# Mutating a nanobody against a DUF3800 protein

The target was a DUF3800 domain-containing protein from Bacteroidota, and the binder was a 121-residue nanobody. All structures and effects on binding here were computed, so they are plausible guesses rather than measurements.

Starting design: EVQLVESGGGLVQAGGSLRLSCAASGRIDSSSTLGWFRQAPGKERTFVARISWGGGSTYYADSVKGRFTISRDNAKNTVYLQMNSLKPEDTAIYYCAAKVEVEEGQFKTYWGQGTQVTVSS

Target: MLDFYLLDDDENAPGYPEETGINIIGSIDFETFERLKAKRIIPERFDYHSDFRWDKVLIQQIRNNIQEHMLNDSDVGPLLQLLDIAKAHGSGLMAFAD

Backbone model:
């Protein structure tokens, strides 16, 4: 599972998940992540097996991609929940691959 | 591409000290994080300590706080782990790791080959 954490845009990315405690806000499985990339919702440059961060600008771009793709897609739900949590906190996201 | 080479492992009596070194080759920048993990026989690899390359901030596993100190020498692209008050449970292969930003917002972790530390009672 790819695990997501809140990360403010002005904070340095934590080096390792042990630094973040237990505050995972959500996860996406491999098949869902790859389908979201194939649908051009998640940019193709992001690798499920790598760590990455999404700032607020990229989060908004992904939200726009979802709107262009129609919200009734079952793959979108887990991702949209993550993006909604980030927006509610005014925050970006950090992802740690397993 | 980053390559990491650990050195300084060996056999030491309980209560003793060792200093591990990890020489990095390749691009290490201010957004990078270098650290140490260890793997005891039959156990999973576990986090020991890390240091931010740019700011030098440190973070330690609870099991080593107060006994181990991580430090860096940016000019030599080297990170160190000073291990004091060693205990038999510190016996493990110690691995150096580097997390490097390879594209904007994307990270890759590089691993060394490991160096054996054995603490005898």
């Amino acid at each position: 599972m790819l695990d997501f954490y809140l990360l403010d845009d002005d904070e340095n990315a934590p080096g390792y998940p042990e630094e973040t405690g237990i505050n995972i806000i959500g996860s996406i499985d491999f098949e869902t992540f790859e389908r979201l990339k194939a649908k051009r919702i998640i940019p193709e440059r992001f690798d499920y097996h790598s760590d990455f961060r999404w700032d607020k600008v990229l989060i908004q771009q992904i939200r726009n991609n979802i709107q262009e793709h129609m919200l009734n897609d079952s793959d979108v739900g887990p991702l949209l929940q993550l993006l909604d949590i980030a927006k509610a906190h005014g925050s970006g996201l950090m992802a740690f691959a397993d | 591409e980053v390559q990491l080479v650990e050195s300084g492992g060996g056999l030491v009596q309980a209560g003793g000290s060792l200093r591990l070194s990890c020489a990095a080759s390749g691009r290490i920048d201010s957004s990078s994080t270098l650290g140490w993990f260890r793997q005891a026989p039959g156990k999973e690899r576990t986090f020991v300590a890390r240091i931010s390359w740019g700011g030098g901030s440190t973070y330690y596993a609870d099991s080593v706080k107060g006994r181990f100190t991580i430090s860096r020498d940016n000019a030599k692209n080297t990170v160190y782990l000073q291990m004091n008050s060693l205990k038999p449970e510190d016996t493990a292969i110690y691995y150096c790791a580097a997390k490097v930003e390879v594209e904007e917002g994307q990270f890759k972790t590089y691993w060394g080959q490991g160096t054996q530390v054995t603490v005898s009672s």

Numbering runs sequentially along each chain, without an antibody scheme. The starting nanobody sat across two patches of the target. At the first, its CDR1 residue Thr33, framework residues Phe37 and Phe47, and CDR2 residues Arg50 and Tyr59 gathered around target Gly15, Tyr16, Glu18 and Glu19. At the second, CDR3 residues Gly105 and Phe107 made backbone hydrogen bonds with the target strand running from Asp51 to Arg53, while Gln106 met the neighboring loop. Binder Lys99 linked the patches, reaching both Gly15 and Asp51.

Each mutant was built on the best design so far, called the working design, and compared with it.

Mutant 1. Y59F removed the hydroxyl from binder Tyr59, which rested against target Glu19 in a helix. The predicted call was no difference, and the mutation was not kept. Phe59 lay against the same glutamate, suggesting that the ring was enough for this contact.

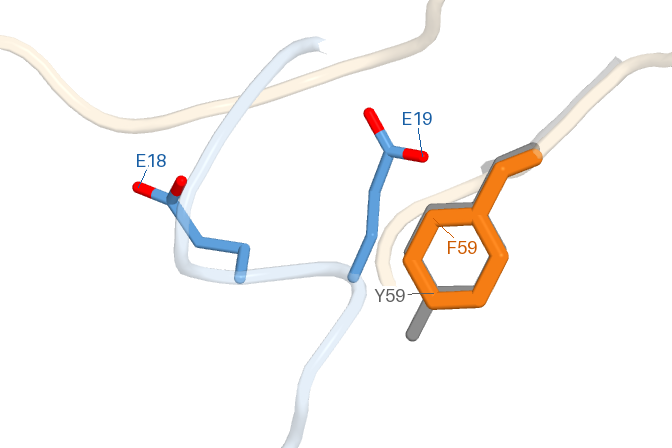
Y59F near target Glu18 and Glu19, with the old side chain gray, the new one orange and target residues blue, as in all the close-ups. Dashes in these pictures mark polar contacts in a single prediction; the text counts only contacts that most of the models share.

Mutant 2. R50Y replaced an arginine that touched target Tyr16 and formed a salt bridge with Glu19, while F107N replaced a ring nestled among target Ala13, Asp51, Phe52, Arg53 and Met94. Predicted affinity showed a steep decline from the working design. The mutant could not be placed reliably on the target. Losing either the charge pair or the ring's packing could have been responsible.

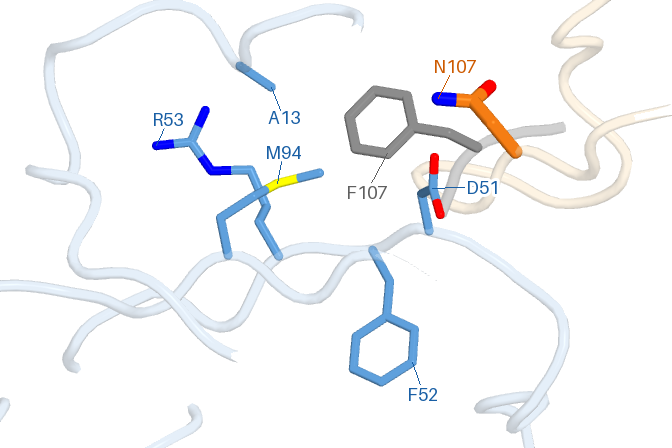
F107N with target Ala13, Asp51, Phe52, Arg53 and Met94.

Mutant 3. A98S and G105Y changed two CDR3 residues: Ala98 only grazed target Tyr16, and Gly105 shared a backbone hydrogen bond with target Arg53. Think of the pair as a downgrade to predicted binding. No trustworthy arrangement of the complex emerged, so contacts could not explain the result. Glycine can adopt backbone shapes that other residues resist, which may have mattered here.

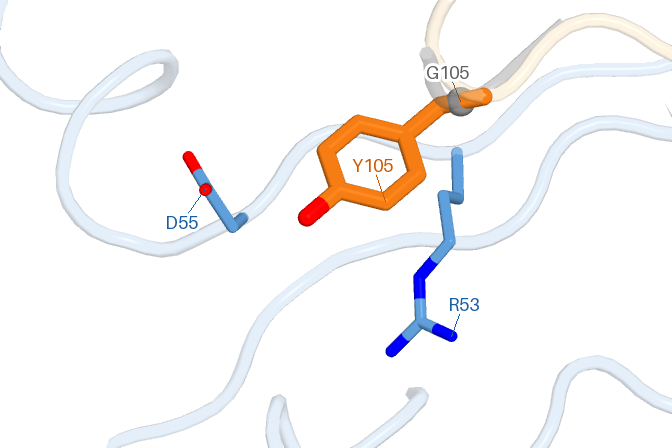
G105Y with target Arg53 and Asp55.

Mutant 4. F107L put a smaller hydrophobic side chain in place of the ring that lay against target Ala13, Met94 and the strand. This mutant's modelled binding paralleled that of the working design, which stayed unchanged. Leu107 kept the backbone bond to Asp51 and the packing, except against Arg53. The nanobody also shifted: its CDR1 gained hydrogen bonds to target Asn12 and Ala13, while some packing on Gly15, Tyr16 and Glu18 disappeared. Those gains and losses may have cancelled.

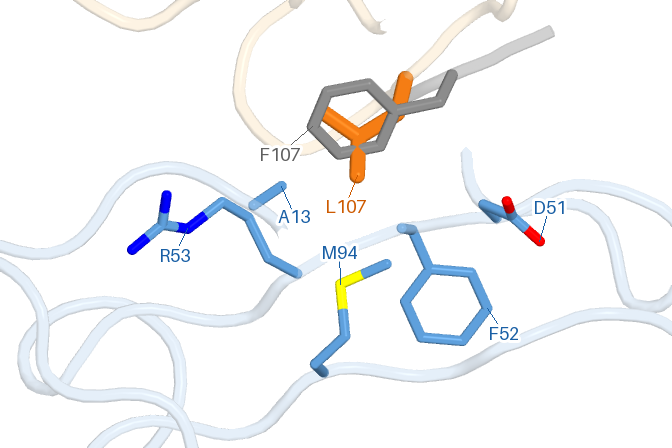
F107L with target Ala13, Asp51, Phe52, Arg53 and Met94.

Mutant 5. G105L and Q106F made two adjacent CDR3 residues hydrophobic. Gly105 had paired with the backbone of target Arg53, and Gln106 had touched target Arg45 and Phe46, hydrogen bonding to the Arg45 backbone. In silico, the mutations lowered affinity sharply. With no dependable binding geometry to inspect, the cause remained uncertain, though leucine could have crowded the strand and a phenylalanine side chain cannot replace glutamine's hydrogen bond.

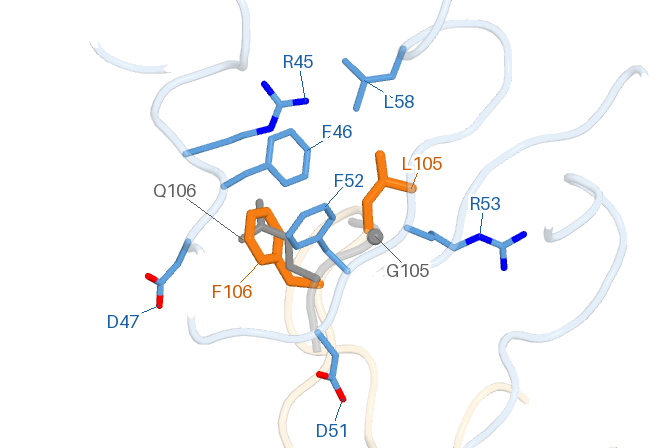
Q106F and G105L with target Arg45, Phe46, Asp47, Asp51, Phe52, Arg53 and Leu58.

Mutant 6. Y59F again trimmed the tyrosine beside target Glu19, and F107W enlarged the ring beside target Ala13, Met94 and the strand. With both installed, the nanobody was predicted to be a far superior binder, and it became the working design. Trp107 kept the same partners, and Phe59 also reached target Glu18. Binder Thr33 picked up target Tyr16, while Gln106 traded packing on Arg45 for hydrogen bonds to Ser50 and the Asp47 backbone. Since Y59F alone had been neutral, tryptophan was the likelier cause, perhaps by changing how CDR3 settled.

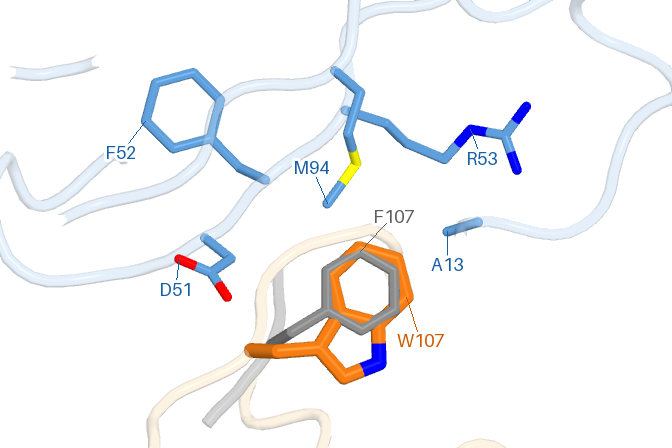
F107W with target Ala13, Asp51, Phe52, Arg53 and Met94.

Mutant 7. F59K placed a positive charge where binder Phe59 lay across target Glu18 and Glu19. The computed verdict on binding was worse. Lys59 touched only Glu19 and formed no salt bridge, and binder Lys99 lost its packing against target Tyr16. Despite their charge, these glutamates apparently offered a surface better suited to a flat ring at this position than to a flexible lysine.

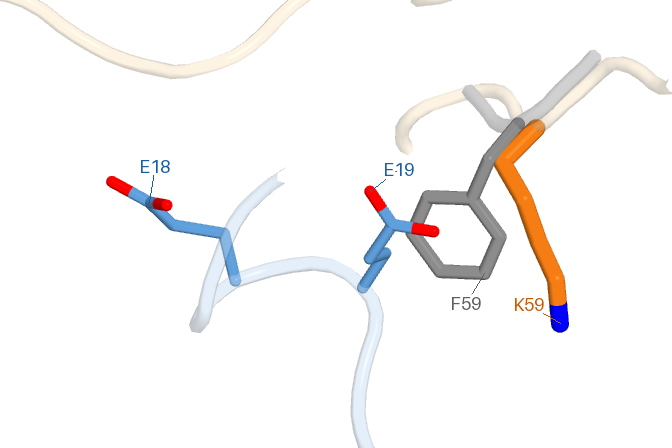
F59K with target Glu18 and Glu19.

Mutant 8. F59W enlarged the ring over target Glu18 and Glu19, and G105Y added a side chain where the binder backbone paired with target Arg53. Expected affinity declined from that of the working design. Tyr105 preserved the backbone bond and leaned on Arg53, whereas Trp59 lost touch with Glu18. Either the altered fit on the helix or strain in CDR3 might have outweighed the added contact.

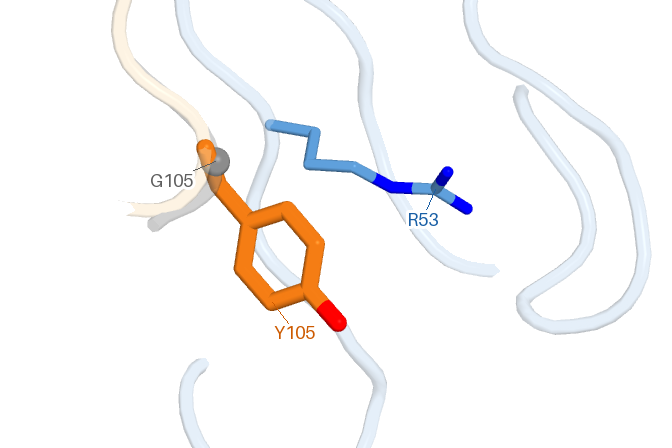
G105Y with target Arg53.

Mutant 9. K99M removed the charge from CDR3 Lys99, which had a salt bridge to target Asp51, a hydrogen bond to the Gly15 backbone, and packing against Gly15 and Tyr16. This amounted to a downgrade in modelled binding. Met99 settled against target Pro14, Tyr16 and Phe96, and CDR1 found new hydrogen bonds, but binder Phe59 let go of Glu18 and Gln106 lost its bond to Asp47. The new contacts seemingly could not make up for lysine's polar links to both patches.

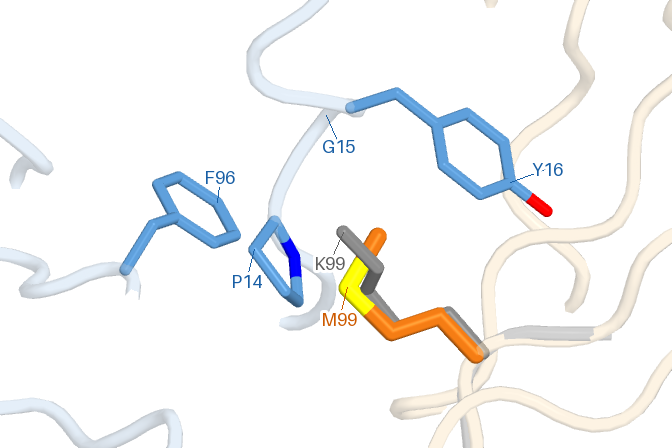
K99M with target Pro14, Gly15, Tyr16 and Phe96, with the old binder laid onto the new pose.

Mutant 10. W107L swapped leucine for the tryptophan resting on target Ala13, Met94 and the strand. The mutant's predicted binding underperformed the working design by a wide margin, and its position on the target was unresolved. Leucine had matched phenylalanine earlier, so this mutation probably gave back the advantage that came with tryptophan.

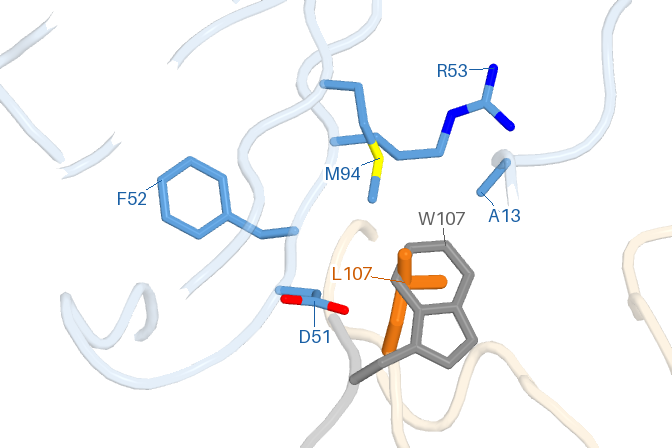
W107L with target Ala13, Asp51, Phe52, Arg53 and Met94.

Mutant 11. R50T and F59M altered CDR2, where Arg50 touched target Tyr16 and paired with the charge of Glu19, and Phe59 covered Glu18 and Glu19. By computation, the pair lowered affinity. Thr50 still touched Tyr16 but offered Glu19 a hydrogen bond in place of the salt bridge. Met59 reached both glutamates, while binder Phe47 came away from Tyr16. The missing charge pair was a plausible cause, although neither mutation was tested alone.

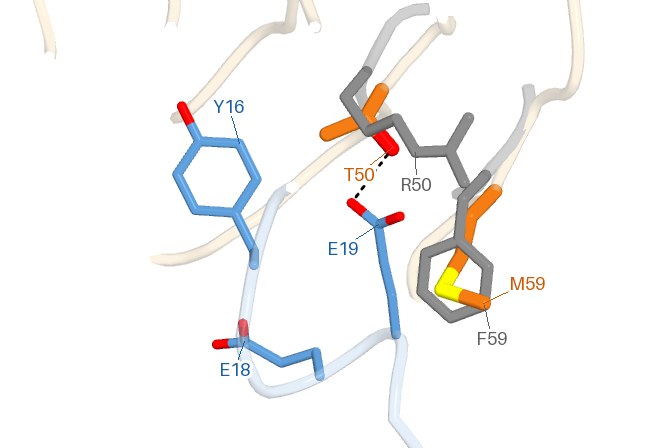
R50T and F59M with target Tyr16, Glu18 and Glu19.

Mutant 12. V100T introduced a hydroxyl at CDR3 Val100, which had no lasting contact with the target. With it installed, the nanobody was expected to be an equivalent binder, and valine stayed. Thr100 did not engage the target either, which probably explained why this similarly shaped residue mattered so little.

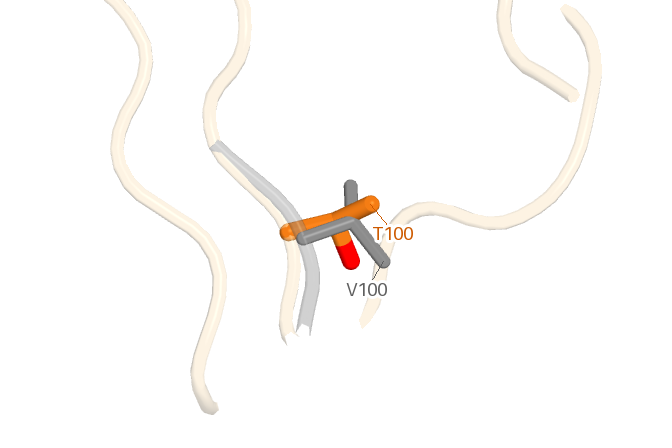
V100T, with no target residue close enough to be drawn.

Mutant 13. F59Y restored the original tyrosine where Phe59 lay on target Glu18 and Glu19. The call on predicted binding was no difference, so Phe59 remained. Tyr59 rested on Glu19 and hydrogen bonded to the Glu18 backbone. Because this mutant differed from the start only by F107W, it pointed to tryptophan as the source of the gain in mutant 6.

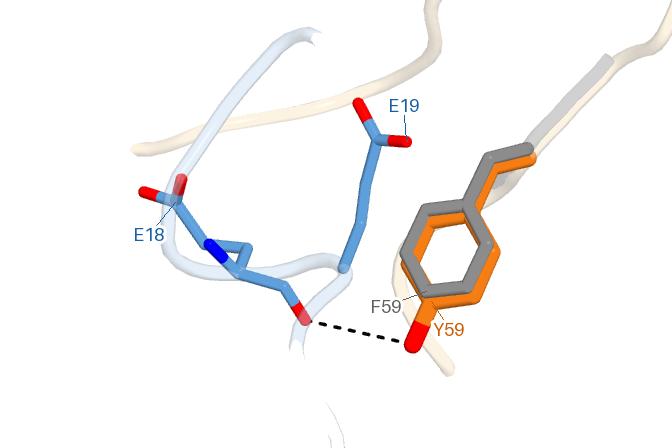
F59Y with target Glu18 and Glu19.

Mutant 14. T109Q lengthened a CDR3 residue that had only brushed target Asp51. Predicted affinity improved over the working design, and the mutation was carried forward with Y59F and F107W. Gln109 both packed against target Tyr16 and hydrogen bonded to it, although binder Lys99 lost its packing on Gly15. Glutamine's extra reach likely let a nearly idle position join the cluster around Tyr16.

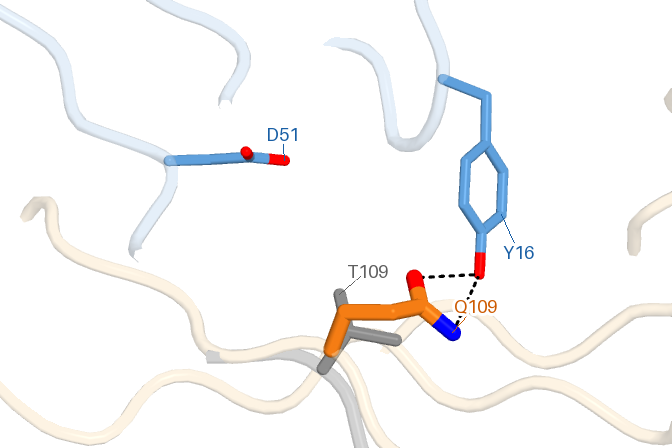
T109Q with target Tyr16 and Asp51.

Mutant 15. F59M replaced the ring over target Glu18 and Glu19, while G105P stiffened the binder backbone next to target Arg53. Think of this combination as a downgrade to expected binding. Met59 retained both glutamates, and Pro105 touched target Phe46 and Arg53 with the backbone bond intact. However, binder Phe47 lost Tyr16 and Gln106 lost Ser50. The Phe47 loss had also accompanied methionine in mutant 11, hinting at an indirect cost, but proline could have contributed too.

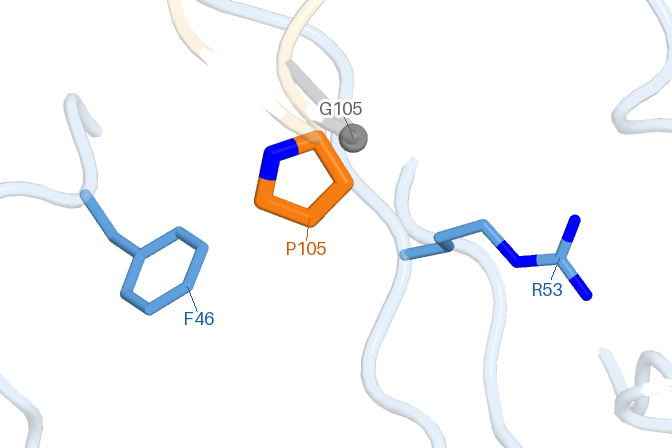
G105P with target Phe46 and Arg53.

Mutant 16. W107R put a positive charge in place of the large ring against target Ala13, Met94 and the strand. Computed binding paralleled the working design, so the mutation was not adopted. Arg107 gave up most of the packing but kept the backbone bond to Asp51, adding a salt bridge to that residue and a hydrogen bond to the Pro14 backbone. Binder Lys108 gained a hydrogen bond to target Ser50, while Lys99, Gly105 and Gln106 lost theirs to Gly15, Arg53 and Ser50, respectively. Polar contacts could apparently stand in for aromatic packing here.

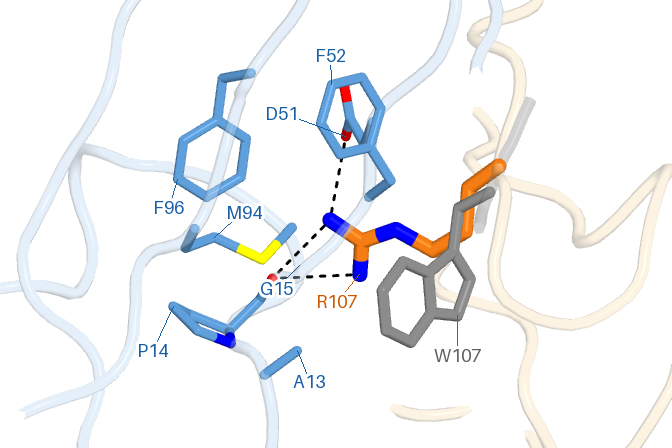
W107R with target Ala13, Pro14, Gly15, Asp51, Phe52, Met94 and Phe96.

Mutant 17. W107H substituted a smaller, more polar ring for the tryptophan touching target Ala13, Asp51, Phe52, Arg53 and Met94. In silico, it raised affinity, and this mutant became the working design. His107 retained only the backbone bond to Asp51. Binder Lys108 now lay against target Ser50, which Gln106 had released, and Gly105 lost its bond to Arg53. These contacts did not explain the improvement, but the result argued against bulk alone being what position 107 needed.

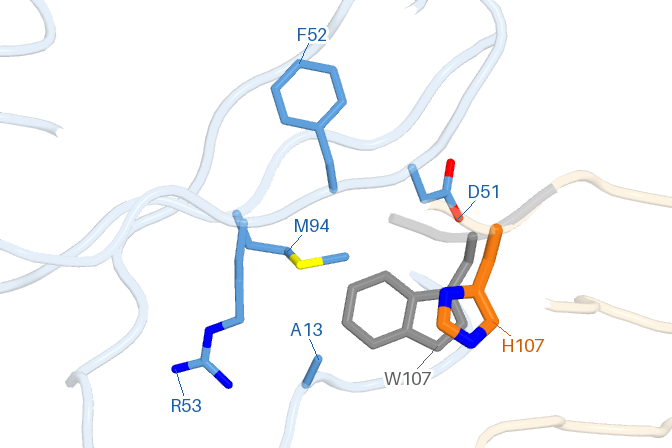
W107H with target Ala13, Asp51, Phe52, Arg53 and Met94.

Mutant 18. T33S removed a methyl group from the CDR1 residue against target Gly15 and Tyr16, and G105L enlarged a glycine that now only skimmed the target strand. With both installed, the nanobody was predicted to be a far inferior binder. Ser33 hardly reached Gly15 and Tyr16, and Leu105 made only glancing contact with Asp51 and Phe52. Looser CDR1 packing, a less accommodating CDR3 backbone, or both could have been at fault.

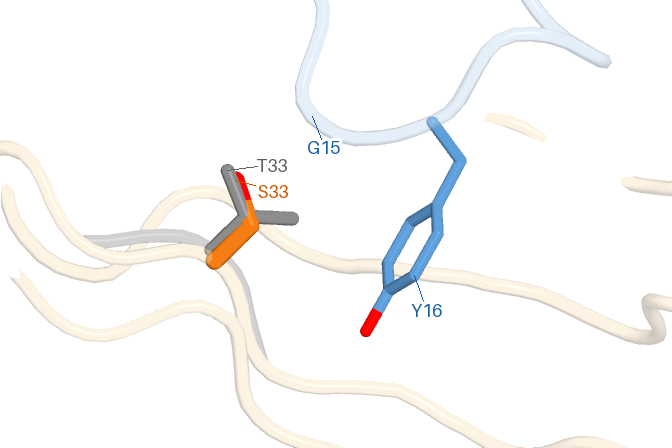
T33S with target Gly15 and Tyr16.

The best design overall was mutant 17, which carried Y59F, F107H and T109Q relative to the start. It was predicted to bind far better than the starting nanobody, and its interface was modelled with confidence.

Final design: EVQLVESGGGLVQAGGSLRLSCAASGRIDSSSTLGWFRQAPGKERTFVARISWGGGSTFYADSVKGRFTISRDNAKNTVYLQMNSLKPEDTAIYYCAAKVEVEEGQHKQYWGQGTQVTVSS

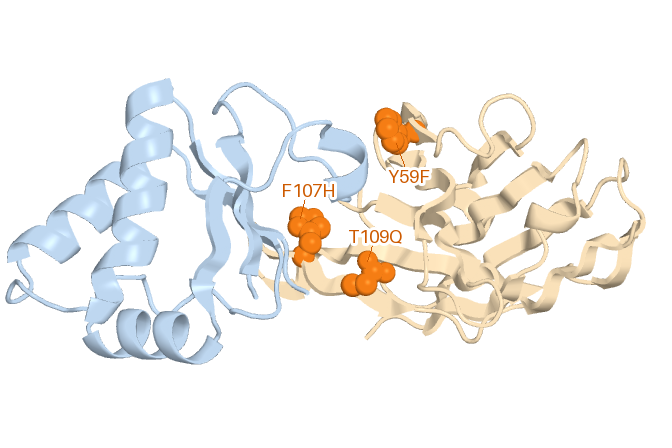
The whole final complex, with the target pale blue, the binder pale orange and the side chains that differ from the start shown as orange spheres.

At the target's first patch, the predictions favor surrounding Tyr16. Binder Thr33, Phe37, Phe47, Arg50 and Lys99 all packed there, and a long polar glutamine at 109 improved the fit, though the two framework rings were never varied. The predictions also favor positive charges at binder positions 99 and 50, facing target Asp51 and Glu19, with the cleaner evidence for Lys99. Position 59 did equally well with phenylalanine or tyrosine.

Along the target strand, the predictions favor glycine at binder position 105, a hydrogen-bonding glutamine at 106, and a residue at 107 that keeps the backbone bond to Asp51. Histidine fared best there, ahead of tryptophan and arginine, and in the final design neighboring Lys108 formed a salt bridge with target Asp47. They argue against lysine at binder position 59, against methionine at 99, and against trading tryptophan for leucine at 107. Every mutant that replaced binder Thr33, Arg50, Gly105 or Gln106 also fared worse, so those are best left alone, bearing in mind that each was changed only alongside another mutation.